Biochemist: What is the target, and where does the binder sit?

Structural biologist: It is a DUF3568 family protein from Planctomycetota, possibly just one domain. An antibody Fv sits against a charged helix, the loop and strand that follow it, and a neighbouring helix near the C terminus.

Biochemist: These are the sequences, with VH and VL each numbered sequentially from their first residue.

Target: MDLCMKKGLCFMMPKNLLYIALLGITLFSNYGCVATLLVGGGAGAGTVAYLKGELKSTEEASIGSVWQAAHRAMKDLGFIVTNEEKNNLSAKLIAHGSEDTKIEINLESVSARLTNVKIRVGVFGNESLSRLTLERIKKHL

Starting Fv: VH: DVQLQESGPSLVKPSQTLSLTCSVTGDSVRENPWSWIRKFPGNRLEYMGYVNILAITLYNPSLKSRISITRDTSKNQYYLDLNSVTTEDTATYYCANLELEYWGQGTLVTVSA VL: DIVLTQSPATLSVTPGNSVSLSCRASQSVELFLHWYQQKSHESPRLLIKAASTLFSGIPSRFSGSGSGTDFTLSINSVETEDFGMYFCQQDKKMPFTFGGGTKLEIK

Predicted complex (target, then binder):
């Protein structure tokens, strides 16, 4: 209901827009936890977001498990890992493929069973290859 | 259930090309990467290389440019060609997935005059 | 190339006893180290994936431990079907490599 209980002005829009806005805010604010629990399944359908050349996802796995899955994904795609930085809270993997294609994968532990994943392919991003990379990571989880 | 089976000649003459086929059932050659491995007399295993989901190949440098791995996704098969063989290439050849979880039964190839 | 050194080369054991097999890598492979069994006239069989994860269908008497350069495969209460060759394998860096193997035989 609402601050807008004046006739005609608020009834057509506020509740539907409010629910859509709250769902959007919830997804952004609780990116990993809510999206992982609410998605319920199709490949690429979850809390995955592509913004400013970077694919972001939250996976229900430890940072160690995602790190191993990322390495297996690099092998699936024929990327050679050239740089690695890892600790218990965050990790970074840089790999190179044919024709100097560069992939950068950043991991951040949200909890013991949740990890934020960020994937960037090339300087300006490549959404298609980023999504394929995430698909291969998820296959190995 | 994933099954792999190697096929090809059991005897190859020196300087010829060794050609093997791996037939895959229960999984897609297009959707997954696939490997060749060999075992020499004396129980030494050598990873030969793989073809990935983008049809890009990665080879063991020890095989230099003698090795070629290709695939035919319409037949769900992939292949090993090893050219200019010598008696030192006598081995049991295995196909397997990249993760080496599922292996063919192996085929002994003898290189002899 | 990453060299994997297995020891001992041969291990004789009476069924019912427990054994440990060693694999040492020439440089860190993190957890990208896997264990295989191969019996006479059979293909290699994956036992342990990623240092410590028991592969599907493998008896729980098998276990793996270690990381980096030093790895161990343990078999608790060896059974007669366990005799054969055991190999470690790394897939951290191409070319992927195998150890020279440990032969497990009846004492």
């Amino acid at each position: 209901m609402d601050l807008c209980m004046k006739k005609g002005l608020c009834f057509m829009m506020p509740k539907n827009l409010l629910y859509i806005a709250l769902l959007g805010i919830t997804l952004f604010s609780n990116y990993g936890c809510v999206a992982t629990l609410l998605v319920g399944g199709g490949a690429g359908a979850g809390t995955v977001a592509y913004l400013k050349g970077e694919l972001k996802s939250t996976e229900e796995a430890s940072i160690g498990s995602v790190w191993q899955a990322a390495h297996r994904a690099m092998k699936d795609l024929g990327f050679i890992v050239t740089n690695e930085e890892k600790n218990n809270l965050s990790a970074k993997l840089i790999a190179h493929g044919s024709e100097d294609t560069k992939i950068e994968i950043n991991l951040e532990s949200v909890s013991a069973r949740l990890t934020n994943v960020k994937i960037r392919v090339g300087v300006f991003g490549n959404e298609s290859l980023s999504r394929l990379t995430l698909e291969r990571i998820k296959k190995h989880l | 259930d994933v099954q792999l089976q190697e096929s090809g000649p059991s005897l190859v003459k020196p300087s010829q090309t060794l050609s093997l086929t791996c037939s895959v059932t229960g999984d897609s050659v297009r959707e997954n990467p696939w490997s060749w491995i060999r075992k020499f007399p004396g129980n030494r295993l050598e990873y030969m290389g793989y073809v990935n989901i983008l049809a890009i190949t990665l080879y063991n440098p020890s095989l230099k440019s003698r090795i070629s791995i290709t695939r035919d996704t319409s037949k769900n098969q992939y292949y090993l060609d090893l050219n200019s063989v010598t008696t030192e290439d006598t081995a049991t050849y295995y196909c397997a997935n990249l993760e080496l979880e599922y292996w063919g039964q192996g085929t002994l190839v003898t290189v002899s005059a | 190339d990453i060299v994997l050194t297995q020891s001992p080369a041969t291990l004789s054991v009476t069924p019912g006893n427990s054994v440990s097999l060693s694999c040492r890598a020439s440089q860190s492979v993190e957890l990208f180290l896997h264990w295989y069994q191969q019996k006479s006239h059979e293909s290699p069989r994956l036992l342990i994936k990623a240092a410590s994860t028991l592969f599907s269908g493998i008896p729980s008497r098998f276990s793996g431990s270690g990381s980096g350069t030093d790895f161990t495969l343990s078999i608790n209460s060896v059974e007669t079907e366990d005799f054969g060759m055991y190999f470690c394998q790394q897939d951290k860096k191409m070319p992927f490599t195998f150890g020279g193997g440990t032969k497990l035989e009846i004492k």

What are the comparisons based on?

Structural biologist: All structures and affinity changes here are computed, not measured, and reflect how a structure prediction rates each variant's interface. Each trial is compared with the parent sequence, the best design up to that point.

Biochemist: What does VL p.Asp91Ser do, in CDR-L3?

Structural biologist: It is expected to reduce affinity greatly. Asp91 forms a salt bridge with the target's Lys75 and hydrogen bonds to it through its own backbone. With serine, the complex cannot be placed reliably, so there are no new contacts to interpret. A plausible inference is that this positively charged patch needs an acidic partner. Asp91 stays.

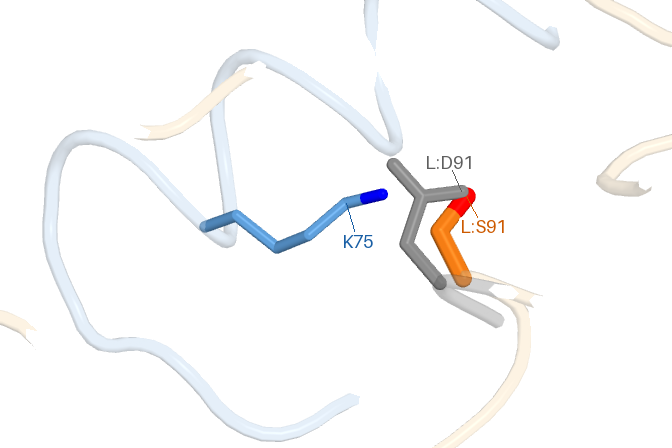
VL p.Asp91Ser, overlaid on the earlier pose beside target Lys75, with the old side chain gray, the new one orange and target residues blue. Only one of the repeated predictions is pictured each time, with dashes for its possible hydrogen bonds; the discussion ignores those that don't recur across predictions.

Biochemist: And VL p.Ala50Asp, in CDR-L2?

Structural biologist: This mutation is expected to enhance affinity. Alanine only grazes the target's Gln68 and Arg72, whereas aspartate forms a salt bridge with Arg72. The charge pairing probably outweighs the accompanying loss of packing between VH Pro33 and target Asp76. This variant becomes the parent sequence.

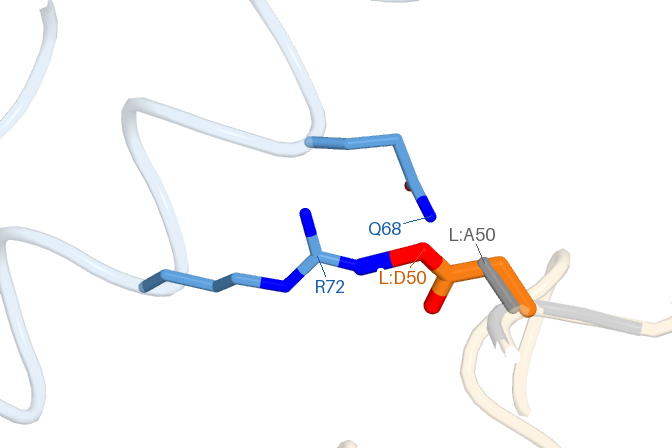
VL p.Ala50Asp with target Gln68 and Arg72.

Biochemist: What about VH p.Asn52Ser, in CDR-H2?

Structural biologist: A large enhancement of affinity is expected. Asparagine packs against target Asp76 and hydrogen bonds to the backbone of Asp76 and Leu77. Serine keeps the Leu77 bond and rests against that residue instead. Elsewhere, VH Pro33 regains Asp76, VH Ile56 packs against target Gly78, and VH Glu99 hydrogen bonds to target His140. The smaller side chain may let VH settle more snugly at the helix end. Ser52 joins Asp50 in the parent sequence.

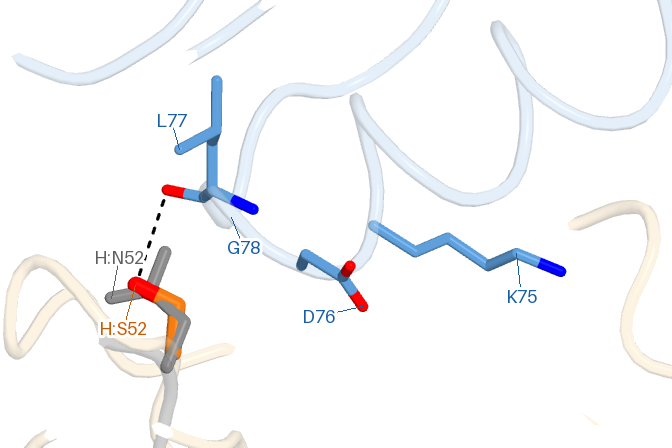
VH p.Asn52Ser, with the old binder overlaid on the new pose, near target Lys75, Asp76, Leu77 and Gly78.

Biochemist: How does VH p.Leu58Ile fare, further along CDR-H2?

Structural biologist: Affinity is expected to stay about the same. Both isomers pack against the target's Gly78 and Ile80, so this nonpolar contact seems indifferent to where the side chain branches. Leu58 is retained.

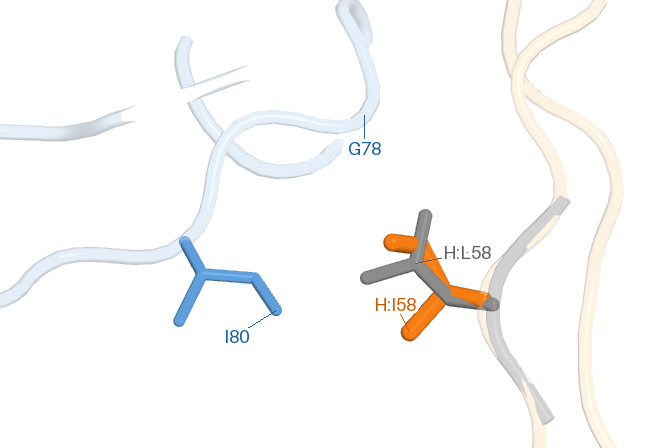
VH p.Leu58Ile with target Gly78 and Ile80.

Biochemist: And VH p.Ile56Asn, in the same loop?

Structural biologist: No appreciable change in affinity is expected. Isoleucine lies against target Gly78, while asparagine hydrogen bonds to its backbone. Glycine leaves its main chain accessible, and the polar contact apparently compensates for the lost packing. The parent sequence keeps Ile56.

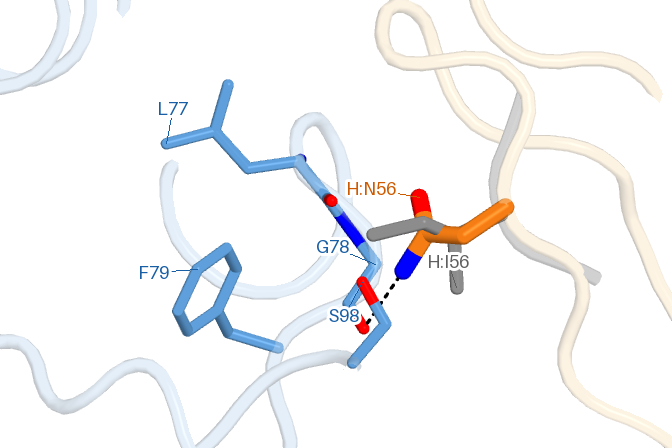
VH p.Ile56Asn with target Leu77, Gly78, Phe79 and Ser98.

Biochemist: What happens with VH p.Glu99Asp, in CDR-H3?

Structural biologist: The expected effect on affinity is neutral. The shorter acid loses glutamate's hydrogen bond to target His140 and remains close to the like charge of target Asp76. Meanwhile VH Asn32 gains a hydrogen bond to target Arg136, which may offset the loss. Glu99 stays.

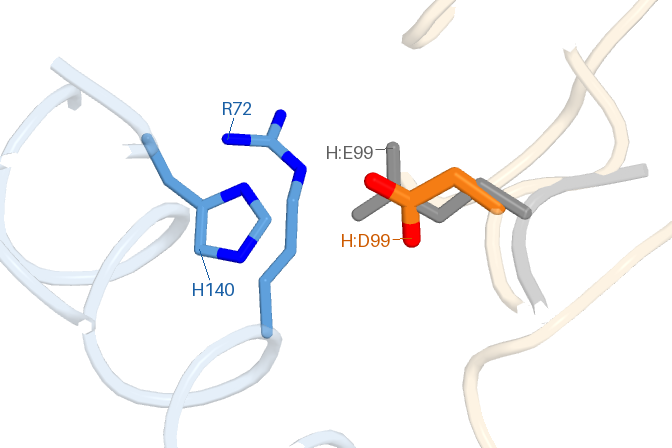
VH p.Glu99Asp with target Arg72 and His140.

Biochemist: What about VL p.Lys92Arg, in CDR-L3?

Structural biologist: It is expected to leave affinity essentially unchanged. Either base forms a salt bridge with Glu84, on a target strand. With arginine, VL Glu30 no longer lies near Glu84, but easing that potential repulsion brings no evident benefit. Lys92 remains.

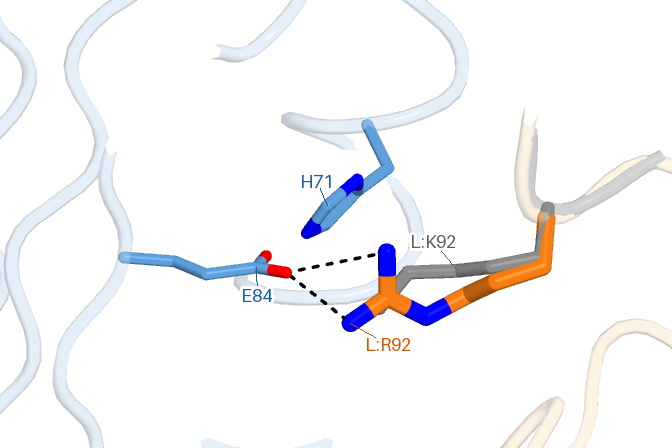
VL p.Lys92Arg with target His71 and Glu84.

Biochemist: And VL p.Phe96Met, also in CDR-L3?

Structural biologist: Predicted affinity holds steady. Phenylalanine packs against target Lys75, which methionine scarcely reaches. VL Asp91 now packs against that lysine but loses its salt bridge to it. The contacts alone would suggest a penalty, so they don't explain the result. They also caution against reducing Asp91's role to that bridge. Phe96 is kept.

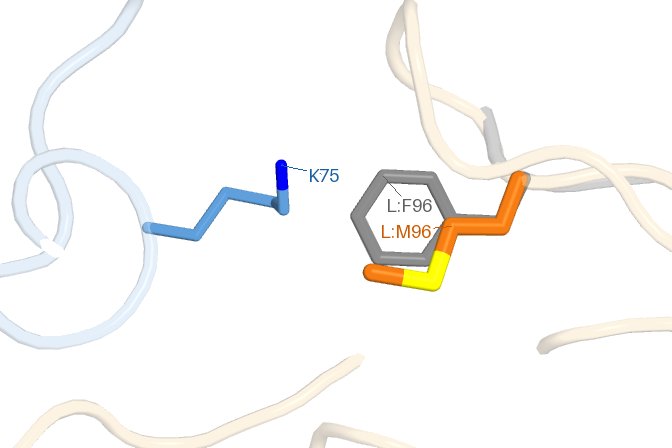
VL p.Phe96Met with target Lys75.

Biochemist: How does VH p.Ile56Asp compare with the parent sequence?

Structural biologist: Similar affinity is expected. Aspartate gives up the packing on target Gly78 and hydrogen bonds to Ser98, on a nearby target strand. That even a charge is tolerated suggests a partly exposed position. The mutation is not carried forward.

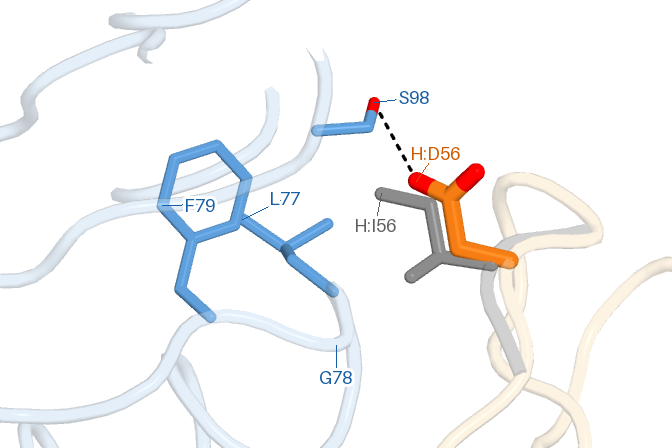
VH p.Ile56Asp with target Leu77, Gly78, Phe79 and Ser98.

Biochemist: And VH p.Ile56Leu?

Structural biologist: It is expected neither to enhance nor to reduce affinity appreciably. Leucine preserves the contact with target Gly78 and extends it to Phe79. The wider nonpolar contact seems to add little along this target loop, and Ile56 stays.

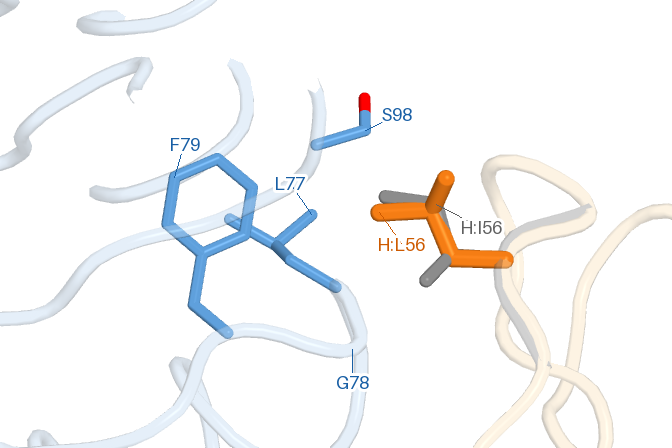
VH p.Ile56Leu with target Leu77, Gly78, Phe79 and Ser98.

Biochemist: What does VL p.Leu31Glu do, in CDR-L1?

Structural biologist: Little change in affinity is expected. Leucine packs against the target's Gln68, whereas glutamate only brushes it and finds no charged partner. That packing probably contributes little. The parent sequence keeps Leu31.

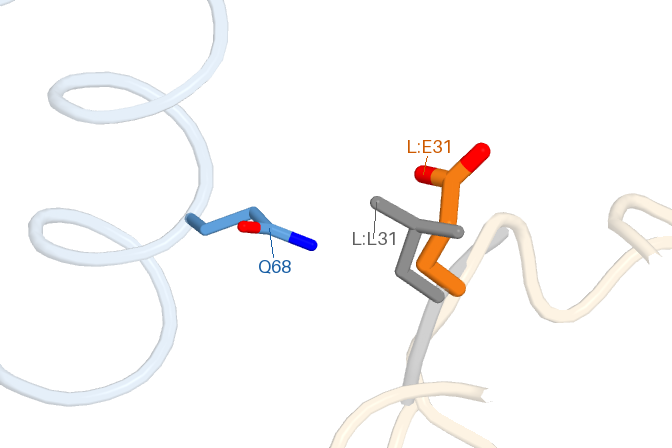
VL p.Leu31Glu with target Gln68.

Biochemist: What about VH p.Ile56Thr?

Structural biologist: Expected affinity is comparable to that of the parent sequence. The smaller threonine trades packing on target Gly78 for glancing contacts with Leu77, Gly78 and Ser98. VH Ser52 also loses its hydrogen bond to the Leu77 backbone, which suggests that serine's advantage does not rest on that bond alone. Ile56 remains.

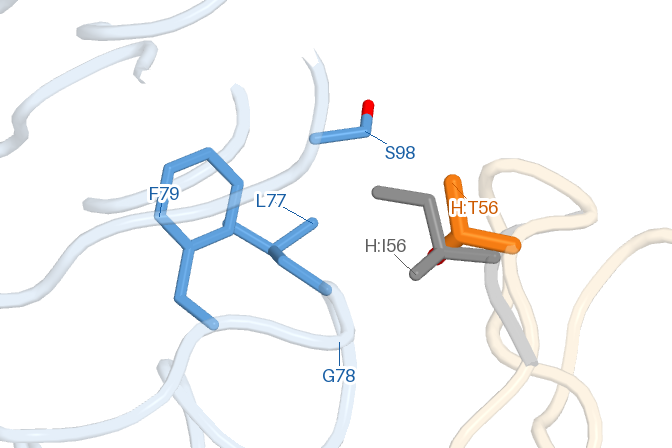
VH p.Ile56Thr with target Leu77, Gly78, Phe79 and Ser98.

Biochemist: And VL p.Leu31Asn?

Structural biologist: The prediction leaves affinity about level. Asparagine replaces leucine's packing with a hydrogen bond to target Gln68, and VL Asp50 gains one to the same glutamine. Surface hydrogen bonds compete with water, which may explain why they bring no net benefit. Leu31 stays.

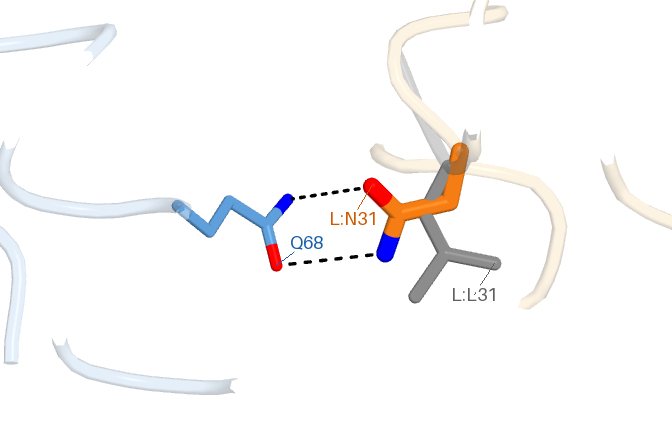
VL p.Leu31Asn with target Gln68.

Biochemist: How does VH p.Asn32Gln fare, in CDR-H1?

Structural biologist: It is expected to make little difference to affinity. Asparagine skims the target's Arg136 and Lys139, and glutamine skims only Arg136. Neither amide engages that helix firmly, so there is presumably little to lose. Asn32 is retained.

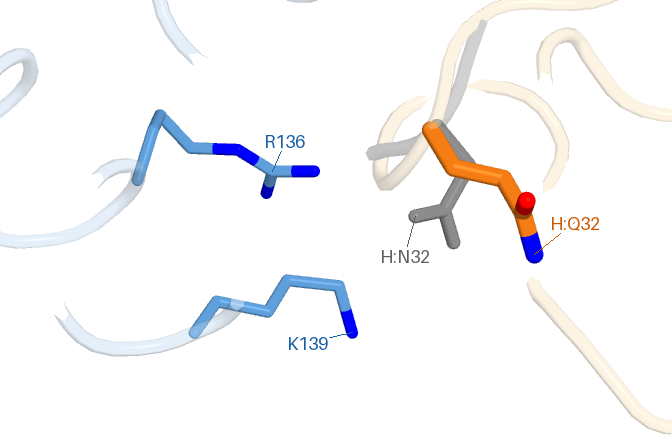
VH p.Asn32Gln with target Arg136 and Lys139.

Biochemist: What about VH p.Ile53Tyr, in CDR-H2?

Structural biologist: Here the mutation is expected to reduce affinity. Isoleucine packs against target Leu77, Leu132 and Arg136, where the helices meet, and its backbone hydrogen bonds to that of Asp76. Tyrosine keeps the backbone bond and the leucine contacts but no longer packs against Arg136. VH Glu31 also loses its backbone hydrogen bond to that arginine. The bulky ring probably fits this patch less well than a compact aliphatic group. Ile53 stays.

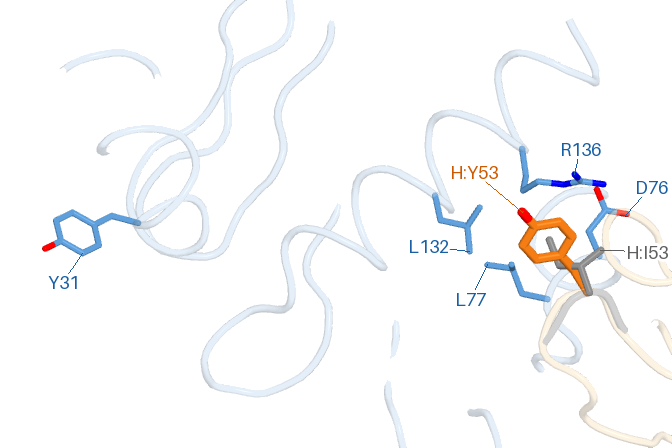
VH p.Ile53Tyr with target Asp76, Leu77, Leu132 and Arg136.

Biochemist: And VH p.Glu31Asp, in CDR-H1?

Structural biologist: Affinity is expected to be much the same. Both residues hydrogen bond to target Arg136 through their own backbone, so side chain length plausibly matters little. The parent sequence keeps Glu31.

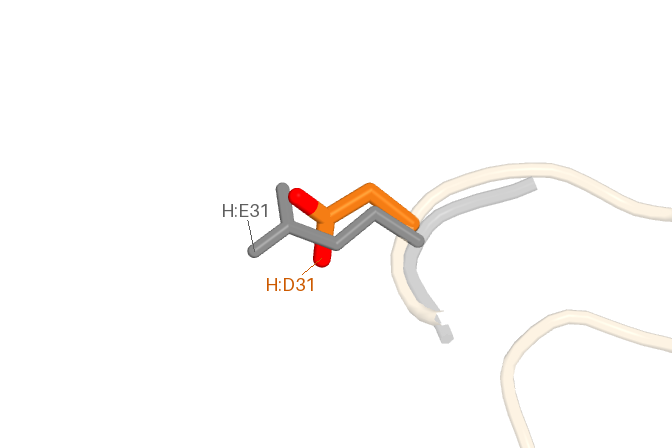
VH p.Glu31Asp, with no target residue close enough to be drawn.

Biochemist: Which design is best overall?

Structural biologist: The one combining VL p.Ala50Asp and VH p.Asn52Ser. It is expected to have greatly enhanced affinity over the starting Fv, and its interface is predicted with confidence.

Final Fv: VH: DVQLQESGPSLVKPSQTLSLTCSVTGDSVRENPWSWIRKFPGNRLEYMGYVSILAITLYNPSLKSRISITRDTSKNQYYLDLNSVTTEDTATYYCANLELEYWGQGTLVTVSA VL: DIVLTQSPATLSVTPGNSVSLSCRASQSVELFLHWYQQKSHESPRLLIKDASTLFSGIPSRFSGSGSGTDFTLSINSVETEDFGMYFCQQDKKMPFTFGGGTKLEIK

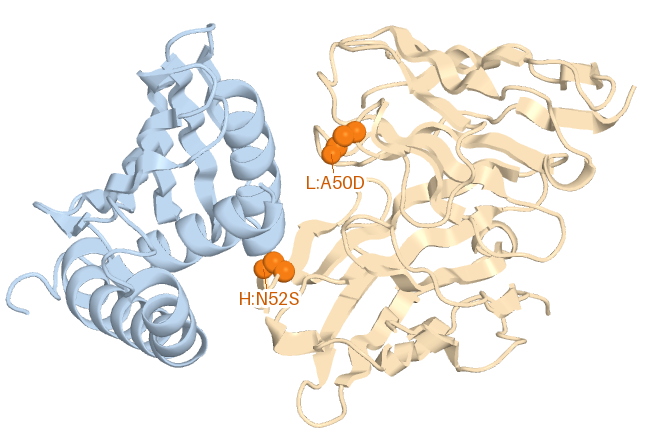
The whole final complex, with the target pale blue, the binder pale orange and the side chains that differ from the start as orange spheres.

Biochemist: So what does this target want from a binder?

Structural biologist: The predictions favor acidic side chains facing its basic helix. In the final model, VL Asp50 pairs with target Arg72, and VL Asp91 with both Arg72 and Lys75. VH Tyr50, VH Leu98 and VL Phe96 pack around Lys75, while VL Phe32 covers target Gln68, His71 and Arg72. Of those packing residues only Phe96 is varied, and methionine is tolerated there.

At the helix end, the predictions favor a small polar serine at VH 52, beside target Leu77, and a compact hydrophobic isoleucine at VH 53, against Leu77, Leu132 and Arg136. Either base serves at VL 92 opposite target Glu84, and either leucine or isoleucine at VH 58. VH 56 and VL 31 accept nonpolar, polar and acidic residues, with no predicted gain from their new contacts.

The choices to avoid, on these predictions, are serine in place of the acid at VL 91, tyrosine at VH 53, and a return to asparagine at VH 52 or alanine at VL 50.